# Fitting a minibinder to an archaeal dITP/XTP pyrophosphatase

How does a small protein cover an oily surface that is bordered by charges? This site on an archaeal dITP/XTP pyrophosphatase mixes aromatic and aliphatic side chains with lysines and glutamates. A binder has to shield the former from water while leaving the latter either solvated or paired.

Target sequence: MIIVTHNQHKYMEYEEIFSRKGIELEWFNYEYPELQSENLNEIVEFSLKAVSKILNRPFFLEDTGLFIDSLNGFPGPYSSYVQEKIGNPGILKLMEGKVDRRSRFISIIGYYDGKNFHYFEGILNGYISDSIRGSNGFGYDPIFIPENGERTLAEMSLVEKNSISHRRKALEKFMEFLKNSMESIK

Starting binder, a 68-residue minibinder with three helices: DDDDDAAAFARAFYEMLRRAPNQPGARRVIAAFFRFLRKHGLTPEEFIDKLKEYMDEIDDDDRRRRRR

Backbone model:
């Protein structure tokens, strides 16, 4: 299976899961053009179209956003730009004095089977922490506490994070689709 | 001037984010965000740069007022 991403951390998270399942994951390290949209599905569709023009093989790619309720869903689809420029300290500054800290990660896996596009969603609900904690993972992990937990994602090991992550949830739906498609072909 | 417009919009966007999410004005600012970017040919990066600049100004002002 081929993953198309320029993000080493995304590759490493998917590789850990695929390795546990005994499935070989090939990394196509490629930075595809980004669509400016409010809608993660539109962004993923645009990316699938762009990559399918240069890679004539089945592949998947993924887009993820952090959505904060008291910030009207911001940063949402802009999560990468906001993390790069403003960072976790900036998000905590925006959250100063807010009582409602509910948030979620949403991942959309886009899969090209050689003919059609397919989409799989994973959601991890949680809260924005009051402080930056932990040094594992990447991105917003140091300020995101999963629902029913007390630790940030950055206070977890890769294996612990992957046991509950939005990426794993999206991937499970993708894997079920692949299994059913192989059974139908037969 | 596109730089002055982007800075003014980034300030308004910051103030909307700091307010309660149910404010009608806040929803209008969010809805105008994509229209403004599209109309003026701004990238999200250019906008977020202006937002960061404004947030840095606020942090400097907060440090001046606050003595710990």
């Amino acid at each position: 299976m081929i993953i198309v991403t320029h993000n080493q951390h995304k590759y490493m998270e998917y590789e850990e899961i695929f390795s546990r399942k005994g499935i070989e994951l090939e990394w196509f390290n490629y930075e595809y053009p980004e669509l400016q949209s409010e809608n993660l599905n539109e962004i993923v569709e645009f990316s699938l179209k762009a990559v399918s023009k240069i890679l004539n093989r089945p592949f998947f790619l993924e887009d993820t956003g952090l959505f904060i309720d008291s910030l009207n869903g911001f940063p949402g689809p802009y999560s990468s730009y906001v993390q790069e420029k403003i960072g976790n300290p900036g998000i905590l500054k925006l959250m100063e004095g807010k009582v409602d800290r509910r948030s979620r990660f949403i991942s959309i896996i886009g899969y090209y089977d050689g003919k059609n596009f397919h989409y799989f969603e994973g959601i991890l609900n949680g809260y924005i922490s009051d402080s930056i904690r932990g040094s594992n993972g990447f991105g917003y992990d140091p300020i995101f506490i999963p629902e029913n937990g007390e630790r940030t994602l950055a206070e977890m090991s890769l294996v612990e994070k992957n046991s509950i992550s939005h990426r794993r949830k999206a991937l499970e739906k993708f894997m079920e689709f692949l299994k059913n498609s192989m059974e139908s072909i037969k | 001037d596109d730089d002055d417009d982007a800075a003014a919009f980034a300030r308004a966007f910051y103030e909307m984010l700091r307010r309660a999410p149910n404010q009608p004005g806040a929803r209008r600012v969010i809805a105008a965000f994509f229209r403004f970017l599209r109309k003026h040919g701004l990238t999200p990066e250019e906008f977020i740069d202006k937002l960061k600049e404004y947030m840095d100004e606020i942090d400097d002002d907060d440090r001046r007022r606050r003595r710990r």

All structures and binding effects here are inferred by computation, and none has been observed in an experiment. Each variant is made from, and compared with, the best design so far, called the incumbent.

## Helix 1 and the patch around the target's L94

Binder L17, in helix 1, rests against the target's L71, F74 and L94, and its backbone hydrogen-bonds to K98. Binder D49, in helix 3, forms a salt bridge with the target's K85. Does L17→I/D49→Y reduce the binder's hold?

Prediction: Yes, sharply, and no reliable bound arrangement emerges. Isoleucine branches closer to the backbone than leucine and may fit the patch poorly, while tyrosine gives up the charge that pairs with K85. Either could be responsible.

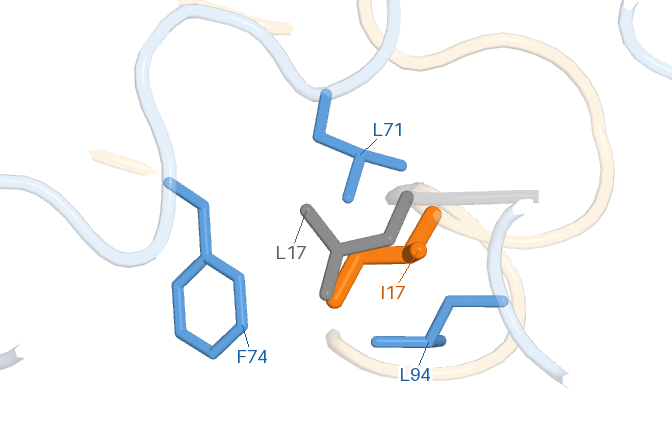
L17→I overlaid on the incumbent's pose near target L71, F74 and L94, with the old side chain gray, the new one orange and target residues blue. These views use one predicted model apiece and draw its polar contacts as dashes; the text goes by what most predictions agree on, which may be fewer bonds.

Binder Y14, about a helical turn before L17, also touches the target's L94. Could Y14→M/L17→A weaken the interaction?

Prediction: Yes, it likely weakens it greatly, leaving the binder's position uncertain. Alanine is probably too short to fill leucine's place, although the simultaneous loss of the ring at 14 may matter too.

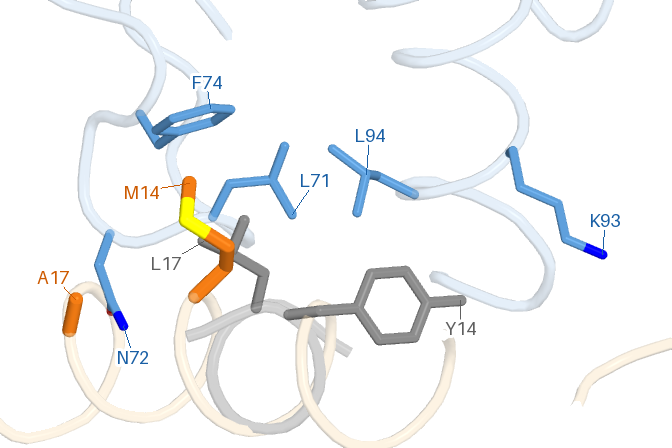
L17→A/Y14→M overlaid on the incumbent's pose, with target L71, N72, F74, K93 and L94.

Binder R18 lies against the target's L94 and E96 and hydrogen-bonds to their backbones. Its own backbone bonds to K98, whose like charge is nearby. Binder A26, in helix 2, just grazes the target's N72. Is R18→G/A26→H a gain or a loss for binding?

Prediction: Seemingly a large loss, with no trustworthy model of the complex. Glycine removes all of arginine's side-chain contacts and may loosen the helix, while histidine may crowd a spot that suits alanine.

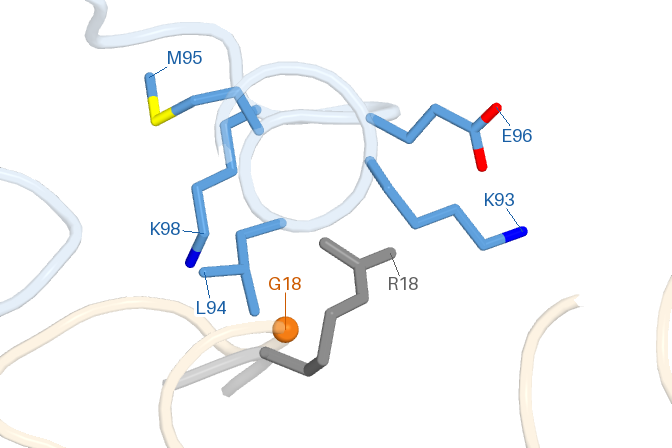
R18→G overlaid on the incumbent's pose, with target K93, L94, M95, E96 and K98.

Binder Y14 and R18 share the target's L94 as a neighbor. How does Y14→F/R18→I alter the interaction?

Prediction: It is greatly diminished, and the binder finds no settled placement. Phenylalanine removes only a hydroxyl, whereas isoleucine removes arginine's reach, charge and side-chain hydrogen bonding. That makes position 18 the likelier cause.

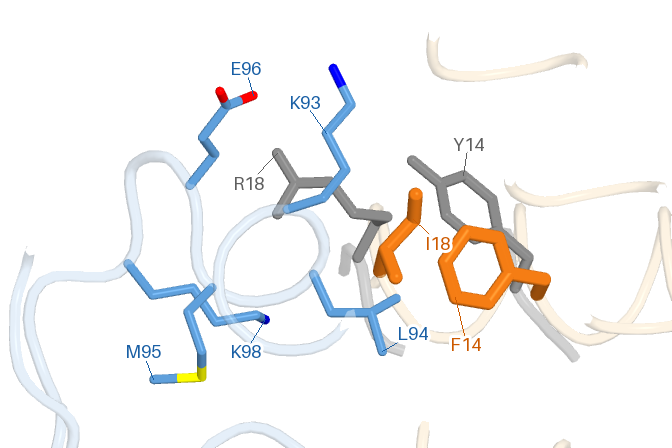
R18→I/Y14→F overlaid on the incumbent's pose, with target K93, L94, M95, E96 and K98.

## Helix 3 and the target's aromatic face

Binder R19 makes a backbone hydrogen bond to the target's K98. Binder P44, at the start of helix 3, nestles against the target's Q36, Y78 and Y81. Does R19→F/P44→S weaken or strengthen the grip?

Prediction: It weakens it greatly, and the binder cannot be placed with confidence. Proline offers the tyrosines a rigid, nonpolar ring, which serine probably cannot replace. Phenylalanine could in principle keep the backbone bond at 19, but its effect is not tested separately.

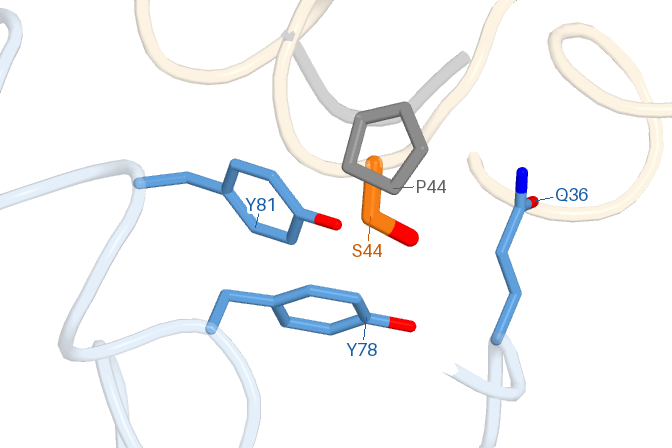
P44→S overlaid on the incumbent's pose, with target Q36, Y78 and Y81.

Binder I48 sits among the target's F74, Y81, V82, K85 and I86. Farther along helix 3, binder M55 touches the target's I86, G90, K93 and L94. Does I48→F/M55→I reduce the hold?

Prediction: No, the hold becomes firmer, and this variant becomes the incumbent. F48 reaches the target's Y78 and lets go of I86, keeping its other neighbors. I55 touches only I86 and K93. Elsewhere, binder I58 and D59 settle against the target's K93, binder I30 leaves N72, and binder D62 nears the like charge of E96. A ring plausibly suits the aromatic surroundings of 48, but the gain belongs to the pair.

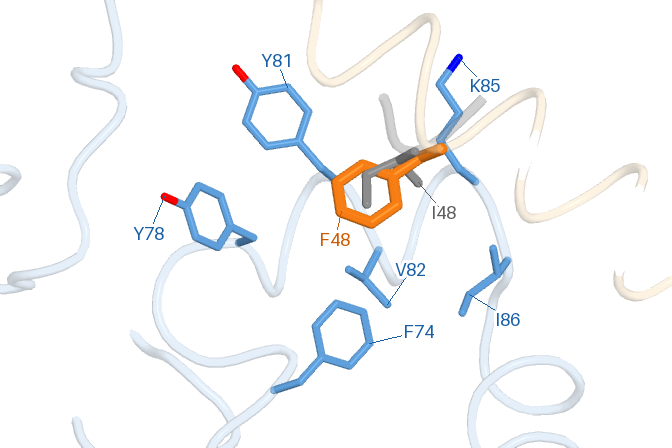
I48→F among target F74, Y78, Y81, V82, K85 and I86.

Binder Y14 touches the target's L94, and binder F34, in helix 2, touches Y78. In helix 3, binder D49 pairs with the target's K85, while binder K52 lies along K85 and I86. Could Y14→F/F34→R/D49→E/K52→R weaken the interaction?

Prediction: Unlikely; it should strengthen it, and all four substitutions enter the incumbent. F14 touches the target's K93 as well as L94. R34 trades Y78 for a salt bridge with E38, E49 keeps the bridge to K85, and R52 hydrogen-bonds to the backbones of E84 and K85.

Binder A20, Q23 and A26 gain contacts with the target's K98, N72 and L71, respectively. Binder R18 loses its bonds to the L94 and E96 backbones, and binder I58 leaves K93. Better polar pairing around the oily center may explain the gain, though no substitution can claim it alone. F14 is evidently tolerated here, which adds to the suspicion of R18→I earlier.

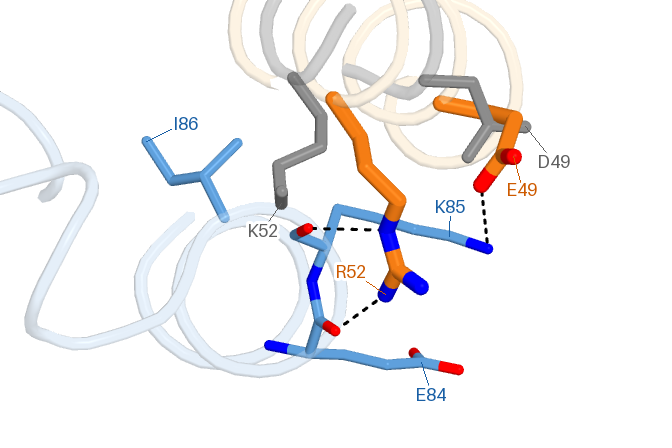
K52→R/D49→E beside target E84, K85 and I86.

## The target's L94 patch and K85 edge

Binder F14 now lies on the target's K93 and L94, with binder L17 still against L71, F74 and L94. Is F14→W/L17→I a gain or a loss?

Prediction: Seemingly a heavy loss, with no dependable binding mode. Tryptophan may be too bulky, but L17→I has now accompanied a large setback with two different partners, suggesting that leucine's shape matters.

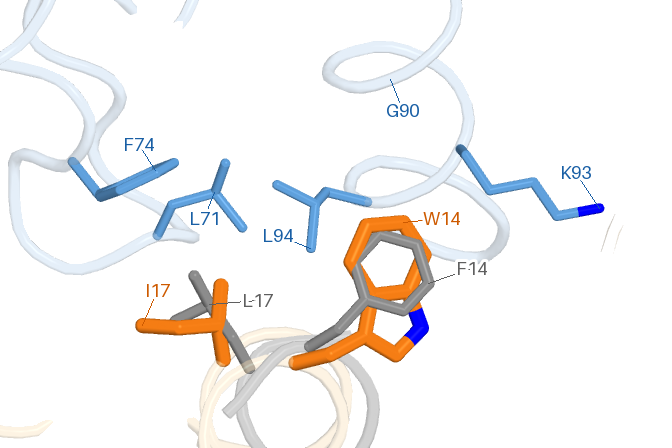
L17→I/F14→W near target L71, F74, G90, K93 and L94.

Binder F14 covers the target's K93 and L94, and the backbone of binder A20, in the loop after helix 1, bonds to K98. Binder E45 and E49 both form salt bridges with the target's K85, and E45 also touches Y81 and lies near the like-charged E84. How does F14→Q/A20→I/E45→Y/E49→F alter the interaction?

Prediction: It is severely diminished, and the modelled complex is unreliable. The lysine loses both acidic partners, a polar amide replaces the ring on L94, and the loop gains bulk. Any of these could contribute.

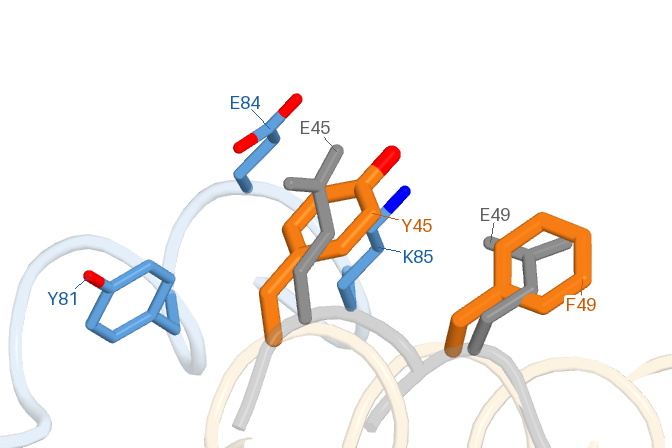
E45→Y/E49→F overlaid on the incumbent's pose, with target Y81, E84 and K85.

## The end of helix 1 and the flanking contacts

Binder D2 has no persistent contact with the target. Binder R18 still leans on the target's L94 and bonds to K98 through its backbone. Does D2→L/R18→N weaken or strengthen the grip?

Prediction: It weakens it greatly, and no convincing placement remains. Since D2 is outside the interface, suspicion falls on asparagine, which is shorter than arginine and less favorable in a helix.

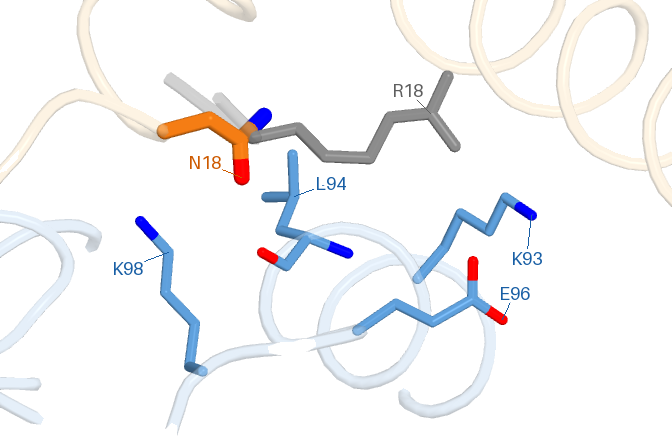
R18→N near target K93, L94, E96 and K98.

Binder D62, late in helix 3, only brushes the target's K93, while binder R18 rests on L94. Does R18→N/D62→E reduce the hold?

Prediction: Yes, drastically, and the binder's position is again unresolved. Lengthening a peripheral acid is a mild change, so R18→N is the more plausible cause.

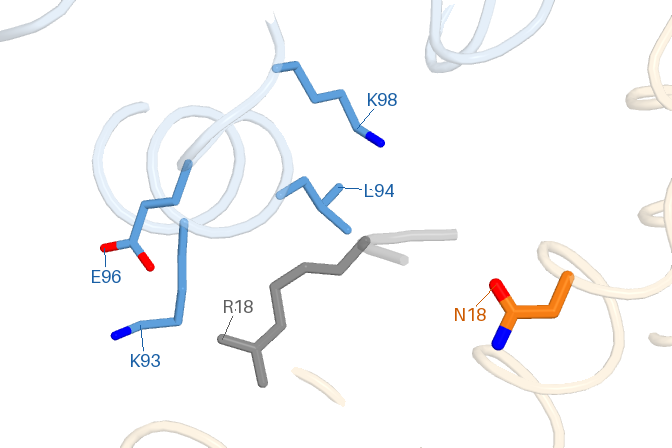
R18→N overlaid on the incumbent's pose, with target K93, L94, E96 and K98.

Binder L17 and R18 meet the target around L94, and binder E45 contacts Y81 and K85. Binder F48 lies among the target's F74, Y78, Y81, V82 and K85. Could L17→I/R18→L/E45→Q/F48→I weaken the interaction?

Prediction: Yes, very likely by a wide margin, with no well-defined complex. The variant disturbs helix 1, neutralizes a partner of K85 and removes the ring at 48. The starting design docks with I48, so that reversal alone seems an insufficient explanation.

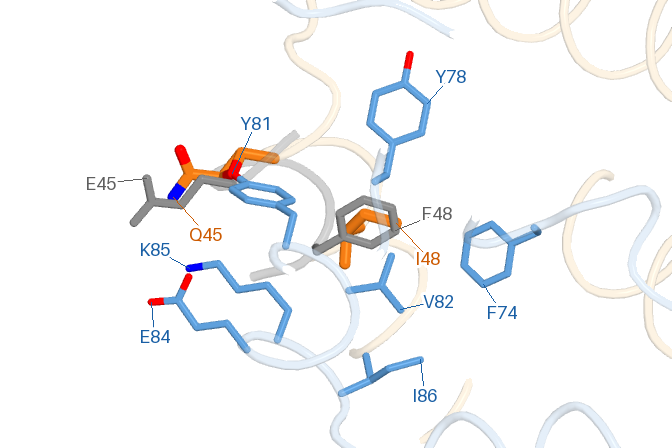
F48→I/E45→Q beside target F74, Y78, Y81, V82, E84, K85 and I86.

Binder Q23, in helix 2, touches and hydrogen-bonds to the target's N72, and binder R18 contacts L94 and K98. Is R18→N/Q23→D a gain or a loss?

Prediction: Seemingly a large loss, with no secure docking. The shorter aspartate may fail to reach N72, but R18→N could suffice without that.

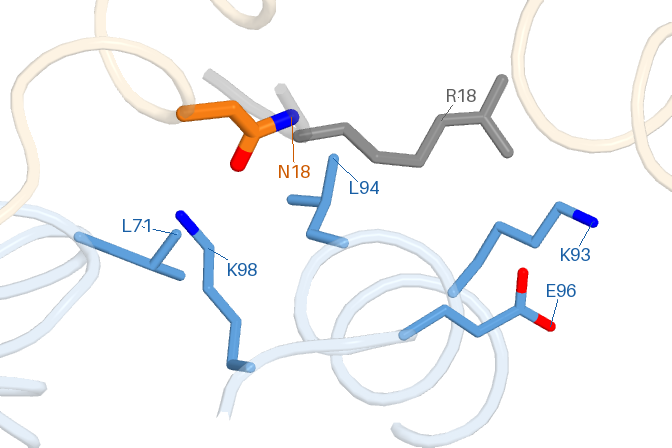
R18→N near target L71, K93, L94, E96 and K98.

Binder R67, near the chain's end, makes no lasting target contact, whereas binder R18 sits on the target's L94. How does R18→N/R67→Q alter the interaction?

Prediction: It is greatly diminished, and the bound arrangement is in doubt. R18→N has now fared badly with four different partners, which strongly implicates it even though it is never tested alone.

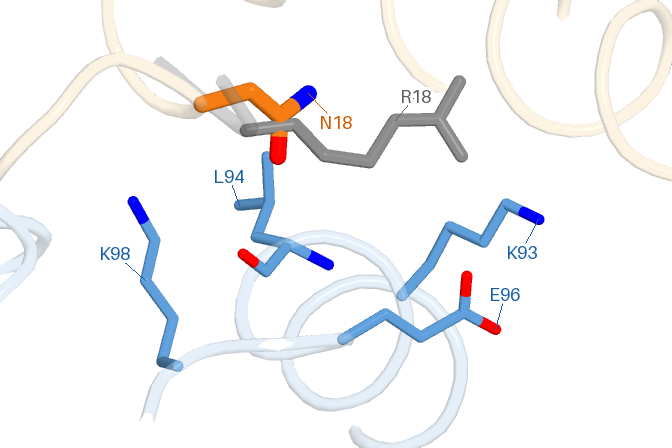
R18→N beside target K93, L94, E96 and K98.

Binder D59, in helix 3, forms a salt bridge with the target's K93, and binder R18 contacts L94 and K98. Does R18→E/D59→N weaken or strengthen the grip?

Prediction: It weakens it greatly, although the complex can still be modelled. E18 keeps the backbone bond to K98 but loses L94, and N59 makes a hydrogen bond to K93 in place of the salt bridge. Helix 2 also changes neighbors: binder A26 moves from the target's L71 to N72, R27 leaves N72, and I30 moves from F74 to E38 and Y78. Lost packing and weaker charge pairing may both contribute, and the backbone bond is apparently not enough.

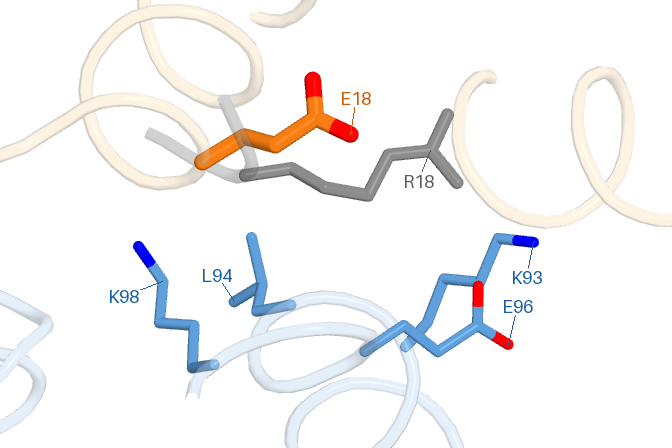
R18→E near target K93, L94, E96 and K98.

Binder F33, in helix 2, lies against the target's Y78, and binder D62 skims K93. Does F33→M/D62→E reduce the hold?

Prediction: No, the hold becomes firmer, and this variant becomes the incumbent. M33 still touches Y78, E62 still only skims K93, and binder E45 no longer sits close to the target's like-charged E84. Flexible methionine may fit the tyrosine better, but these small differences do not really explain the gain. The presence of D62→E here further implicates R18→N in their earlier pairing.

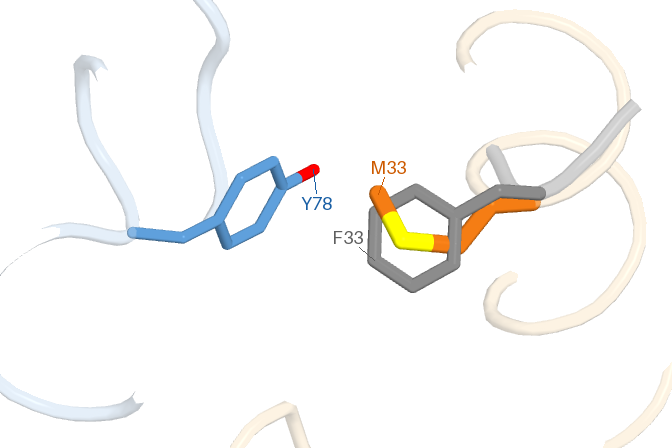
F33→M beside target Y78.

## The whole interface

This last incumbent is the best design overall, with a confidently modelled interface and predicted binding far better than at the start. It carries Y14→F/F33→M/F34→R/I48→F/D49→E/K52→R/M55→I/D62→E.

Final binder: DDDDDAAAFARAFFEMLRRAPNQPGARRVIAAMRRFLRKHGLTPEEFFEKLREYIDEIDDDERRRRRR

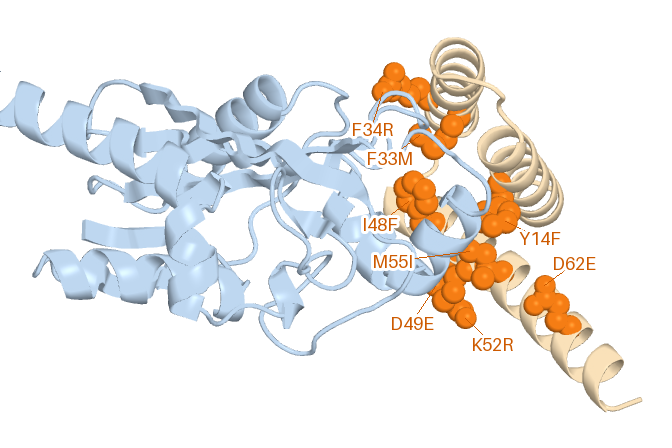
The final complex, with the target pale blue, the binder pale orange and side chains that differ from the start as orange spheres.

What does this target want from a binder? The predictions favor nonpolar cover across the center of the site. In helix 1, that means F13 on the target's F74, a phenylalanine-sized ring at 14 on K93 and L94, and leucine at 17 among L71, F74 and L94. Arginine is favored at 18, perhaps because its long side chain can lie on L94, and backbone bonds from 17, 18 and 20 hold the target's K98. In helix 3, the favored design sets P44 against the target's tyrosines, F48 in the aromatic cluster, and L51 and I55 on I86. Helix 2 adds I30 on F74 and M33 on Y78.

Around the edge, the predictions favor complementary polar groups: acids at binder 49 and 59 for the target's K85 and K93, arginine at 34 for E38, and glutamine at 23 for N72.

They argue most consistently against replacing R18 or shortening or reshaping L17. More tentatively, they disfavor losing P44 or exchanging the acids beside K85 for aromatic rings. Because every variant combines substitutions, each preference at a single position remains an inference.